# Nanobody design against methylmalonyl-CoA epimerase

The target was methylmalonyl-CoA epimerase from Bacteria candidate phyla: MKLHHVGIAVQDMERALAPFRMLGLQESERGTMDNLAISMVQAGESRLEFLQPLGQGPVQRFLERRGAGIHHLAFATPDIEAALDRLKQQGAELIDKRPHRGFGGHLVAFIHPRSFAGLLVELVEVKQEGGSAIESETET

Starting nanobody (numbered sequentially, not by an antibody scheme): EVQLVESGGGLVQTGDSLRLSCAASGSLFRLYPVAWFRQAPGKQRELVARVEVDGRASYADFAKVRFTISRDTAKQTVYLQMSSLRPEDTAVYYCAVETPMRYYWGQGTQVTVSS

All structures and binding effects described here were computed, not measured.

## 1. Y104G

The binder's CDR3 residue Tyr104 packed against target Ile95 and hydrogen-bonded to Asp96. With Y104G, predicted affinity fell. Glycine made no lasting contact, and small gains elsewhere apparently could not make up for the missing ring.

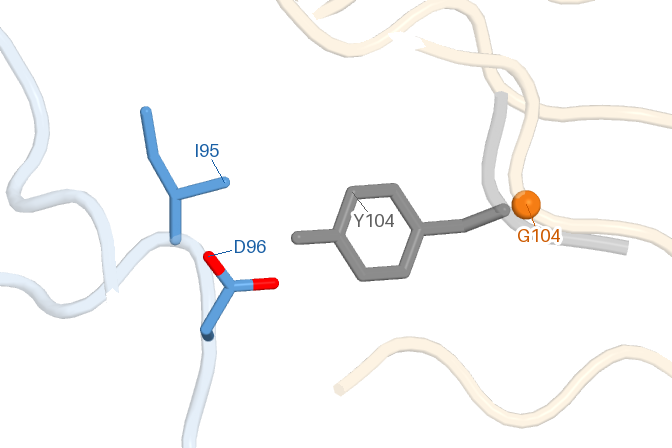
Y104G beside Ile95 and Asp96, with the old side chain gray, the new one orange and target residues blue. Each close-up shows one of several predicted models, with close polar atoms joined by dashes; some don't hold up in repeat predictions, and the text doesn't count them.

## 2. P100D

Pro100, in CDR3, lay against target Leu120 and made a backbone hydrogen bond to His71. In the model, P100D appeared to improve binding, and it was carried forward. Aspartate kept both contacts, while binder Arg102 gained a hydrogen bond to target His100. A more flexible backbone or the negative charge may have helped.

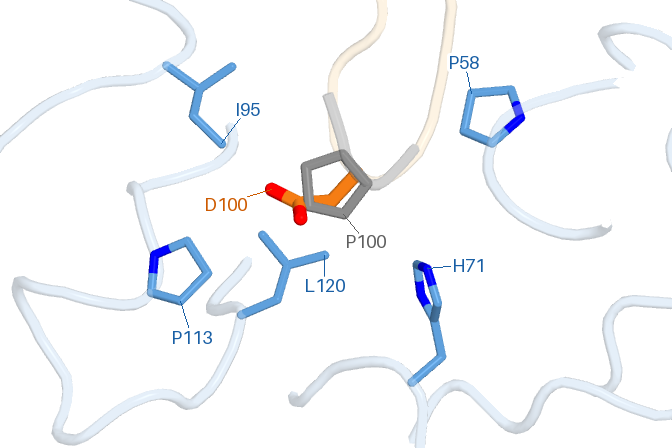
P100D with target His71, Ile95, Pro113 and Leu120.

## 3. Y104W

Y104W replaced the tyrosine that hydrogen-bonded to target Asp96. According to the prediction, the variant bound about as well as the best design so far, which was retained. Tryptophan only grazed Ile95 and Asp96, and binder Arg102 lost its hydrogen bond. A large aromatic group may have mattered more here than the bond to Asp96.

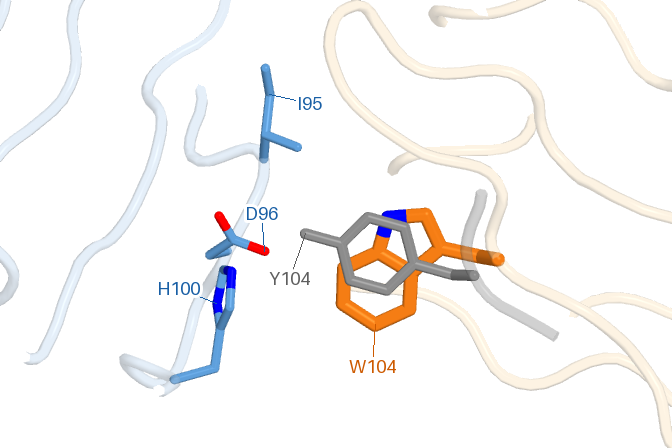
Y104W near target Ile95, Asp96 and His100.

## 4. Y32P

Tyr32, in CDR1, rested on target Ile95 and His112. When Y32P was evaluated, the result was a much looser predicted binder. The complex could not be modelled with confidence, so the new contacts were unknown. Losing the tyrosine side chain and constraining the backbone were both plausible causes.

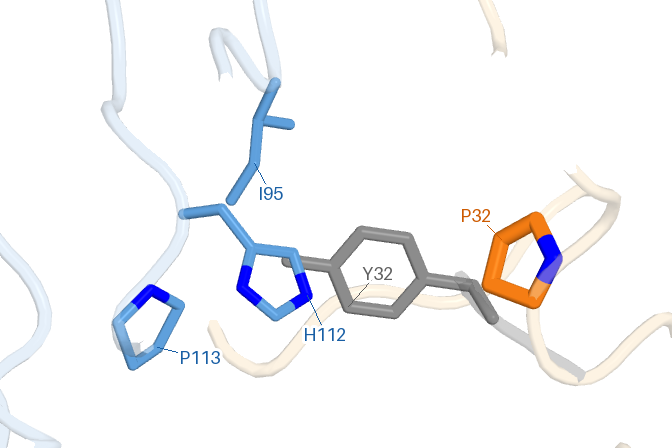
Y32P near target Ile95, His112 and Pro113.

## 5. Y103G

Tyr103, in CDR3, covered target Gly57 and Pro58. Taken alone, Y103G was expected to bind far less tightly than the best design so far. Glycine hardly reached Pro58, and binder Glu98 lost both its packing on Pro58 and its salt bridge to Arg61. The ring probably supported this whole patch.

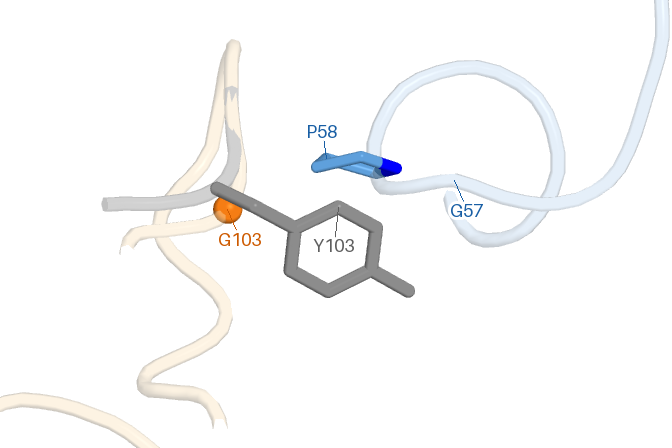
Y103G opposite target Gly57 and Pro58.

## 6. T99I

Thr99, in CDR3, touched target Ile95. Once the binder carried T99I, its computed affinity dropped sharply. No reliable binding arrangement emerged. Although isoleucine might seem a natural partner for Ile95, the site may have needed threonine's smaller size or its hydroxyl.

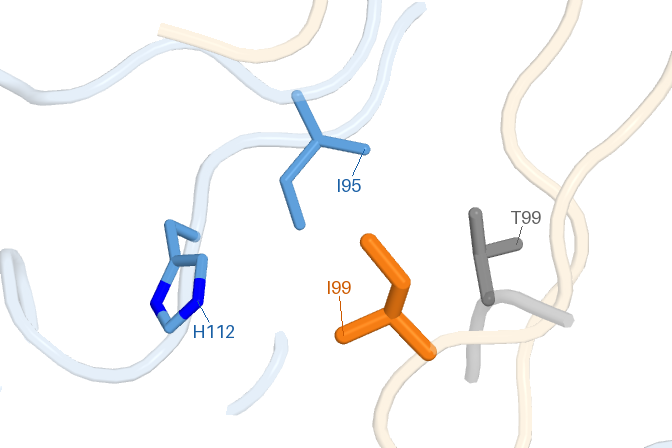
T99I near target Ile95 and His112.

## 7. M101I and R102T

This step paired M101I with R102T in CDR3. Met101 packed against target Leu51, His71 and Phe110, while Arg102 lay against His100 and hydrogen-bonded to it. In the model, the pair left the binder far worse at binding. Ile101 no longer reached Leu51, and Thr102 left His100 and merely brushed Pro58. Shorter reach was a likely cause, but neither replacement could be singled out.

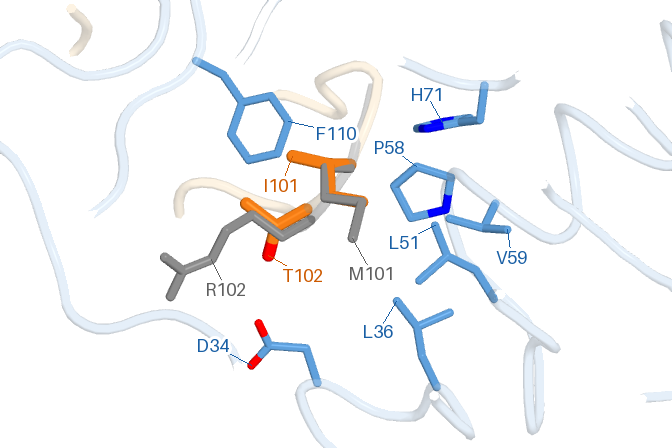
M101I and R102T with target Leu51, Pro58, His71 and Phe110.

## 8. Y32F

Y32F removed only the hydroxyl from the ring that lay on target Ile95 and His112. The prediction put its binding far below that of the best design so far. Phenylalanine kept both contacts, but binder Glu52 lost its salt bridge to Arg61, and Glu98 and Arg102 lost packing. The hydroxyl may have helped orient the binder: it was a likely source of Tyr32's hydrogen bond to His112 in the starting design, although that bond was already absent before this step.

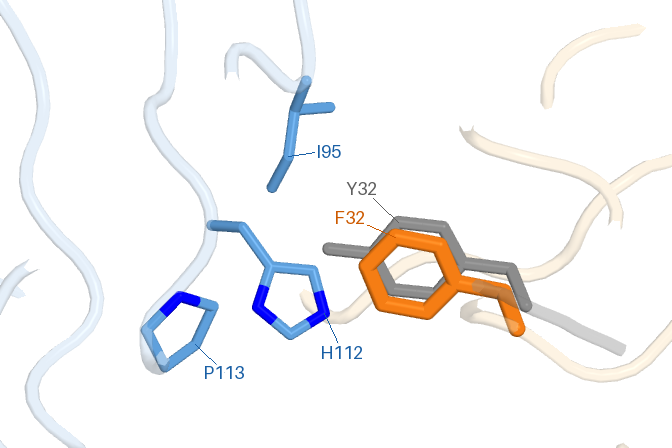
Y32F beside target Ile95, His112 and Pro113.

## 9. R56S and A57T

R56S and A57T changed two CDR2 residues that had no persistent contact with the target. The resulting design was a tighter predicted binder, and both replacements were kept. Neither new residue made steady contact either, so the interface did not explain the gain. An indirect effect of charge or loop shape was possible, from either replacement or both.

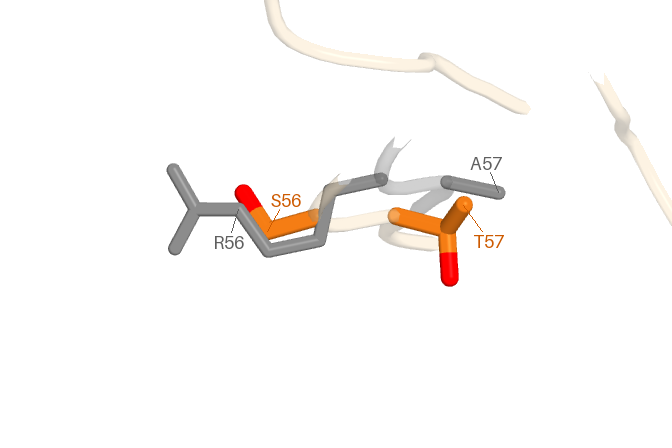
R56S and A57T, with no target residue close enough to draw.

## 10. Y104T

Y104T put a small hydroxyl-bearing residue in place of the tyrosine bonded to target Asp96. On its own, it was expected to weaken binding greatly. Threonine formed no stable contact. Together with the glycine and tryptophan results, this suggested that the position needed a large ring, although it did not explain why threonine cost so much.

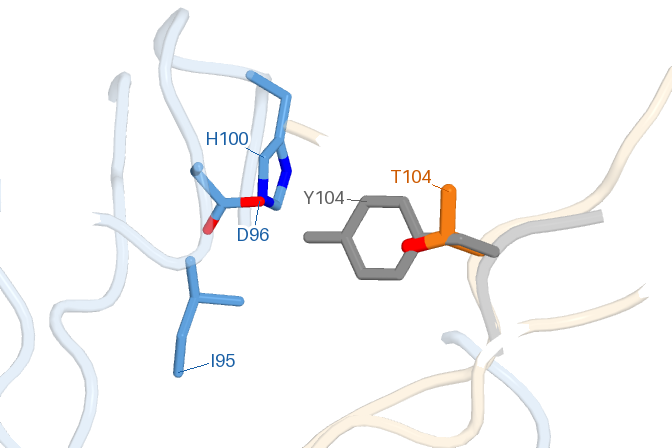
Y104T near target Ile95, Asp96 and His100.

## 11. R50K and E52Y

R50K and E52Y altered two CDR2 residues facing target Arg61: Arg50 packed against it despite their like charges, and Glu52 formed a salt bridge with it. With both replacements, predicted affinity declined. Lys50 kept the like charge nearby without the packing, Tyr52 made no steady contact, and binder Glu98 stopped packing on Arg61. The weakened grip on Arg61 probably outweighed a new contact between binder Met101 and target His72.

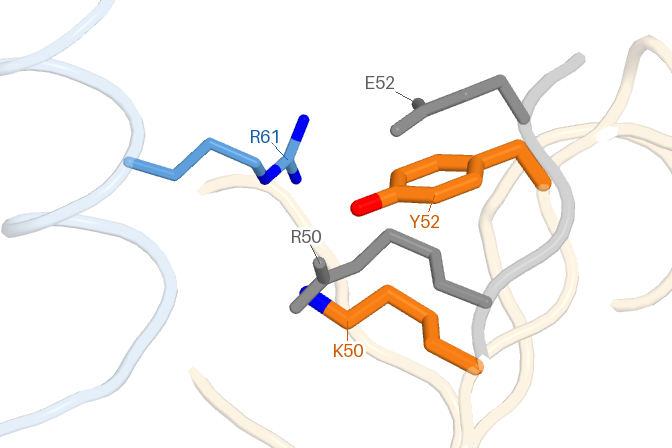
R50K and E52Y beside target Arg61.

## 12. D100S

The binder's Asp100 touched target Leu120 and bonded to His71 through the backbone. In the model, D100S appeared to impair binding. Serine preserved both contacts, though binder Glu1 lost a backbone hydrogen bond to target Ile95. This hinted that aspartate had offered more than freedom from proline, perhaps its charge.

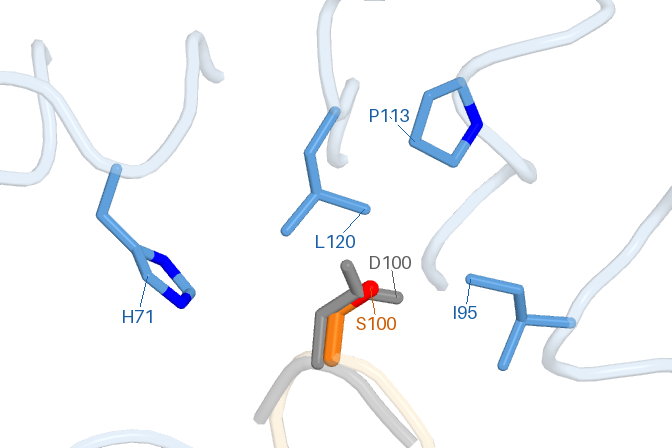
D100S with target His71, Ile95, Pro113 and Leu120.

## 13. L31K and R50F

This step combined L31K in CDR1 with R50F in CDR2. Leu31 packed on target Glu93 and His112, and Arg50 on Arg61. According to the prediction, the variant bound worse than the best design so far. Lys31 gained a salt bridge to Glu93 but left His112, and binder Ser27 lost its hydrogen bond to Glu93. Phe50 still packed on Arg61, and binder Arg102 gained a salt bridge to Asp96. The new charge pairs apparently did not offset the losses, and the two replacements could not be separated.

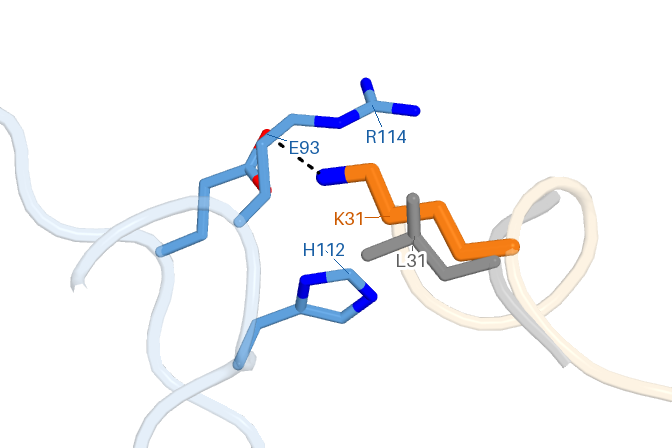
L31K near target Glu93, His112 and Arg114.

## 14. R50D

R50D reversed the charge of the binder arginine that lay against target Arg61. It produced a much looser predicted binder. Asp50 did form a salt bridge with Arg61, but binder Glu52 lost its own, and Ser27 and Arg102 also lost contacts. Arg50 may have helped organize the neighboring acidic side chains, with which aspartate instead competed.

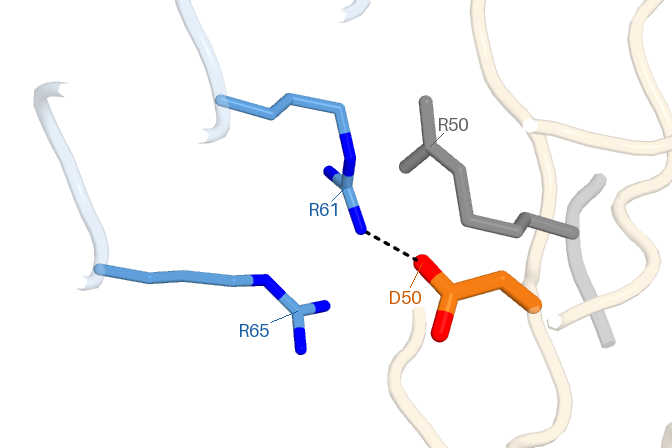
R50D near target Arg61 and Arg65.

## 15. Y32W and R102S

Y32W replaced the ring on target Ile95 and His112, while R102S replaced the arginine bonded to target His100. Together, they were expected to bind far less tightly than the best design so far. The modelled complex was too uncertain for contacts to be assigned. Either replacement could have been responsible, though the result fitted the earlier sensitivity of position 32.

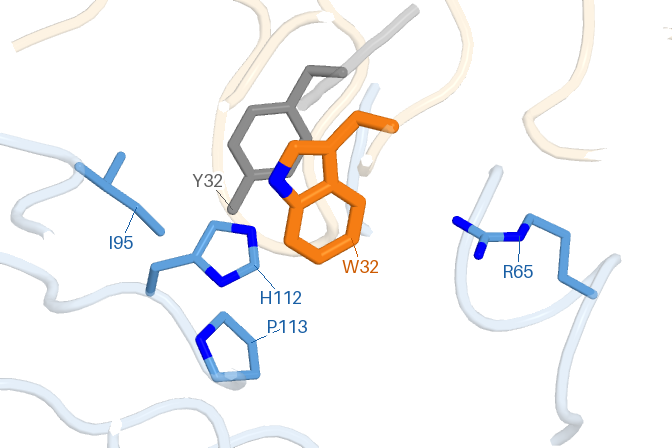
Y32W near target Ile95, His112 and Pro113.

## 16. D100E

D100E lengthened the acidic side chain that rested on target Leu120, at the position backbone-bonded to His71. With this replacement, predicted affinity rose, and it was kept. Glutamate retained both contacts and added packing on Pro113. Its extra methylene probably supplied reach while preserving the charge.

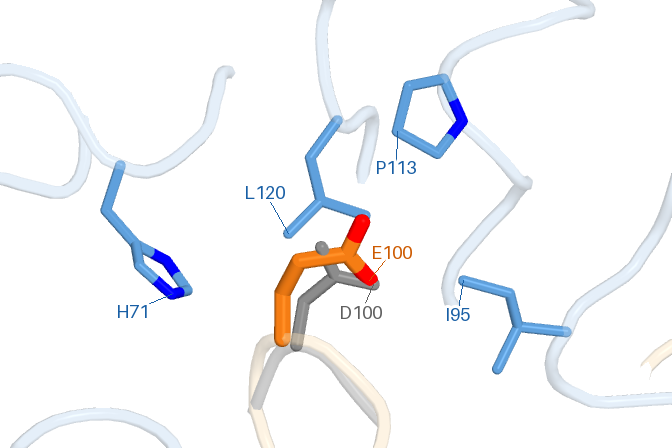
D100E with target His71, Ile95, Pro113 and Leu120.

## Final design

The best design overall carried R56S, A57T and P100E (by way of aspartate). It was predicted to bind far better than the starting nanobody, with a confidently modelled interface.

Final sequence: EVQLVESGGGLVQTGDSLRLSCAASGSLFRLYPVAWFRQAPGKQRELVARVEVDGSTSYADFAKVRFTISRDTAKQTVYLQMSSLRPEDTAVYYCAVETEMRYYWGQGTQVTVSS

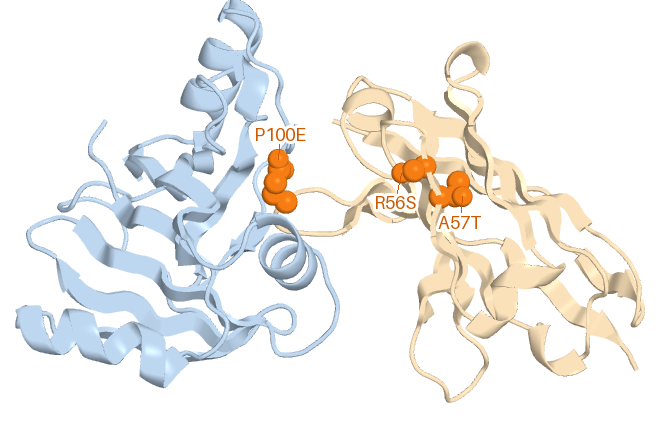
The final complex, with the target pale blue, the binder pale orange and side chains that differ from the start as orange spheres.

## What the target wanted from a binder

The predictions favored an interface centered on CDR3. Binder position 100 did best with an acidic side chain, especially glutamate, which reached target Pro113 as well as Leu120. Position 99 favored threonine over isoleucine, 103 an aromatic ring over target Gly57 and Pro58, and 104 tyrosine or tryptophan near Ile95 and Asp96. The long side chains of Met101, against target Leu51, His71 and Phe110, and Arg102, against His100, also seemed worth keeping, though they were changed only in combinations.

In CDR1, the predictions favored tyrosine specifically at 32, against target Ile95 and His112. Around target Arg61, they favored keeping binder Arg50, Glu52 and Glu98 together, with the Ser56 and Thr57 pair helping away from the contact surface. They argued against shrinking the interface rings, removing Tyr32's hydroxyl, or adding salt bridges at the expense of existing contacts.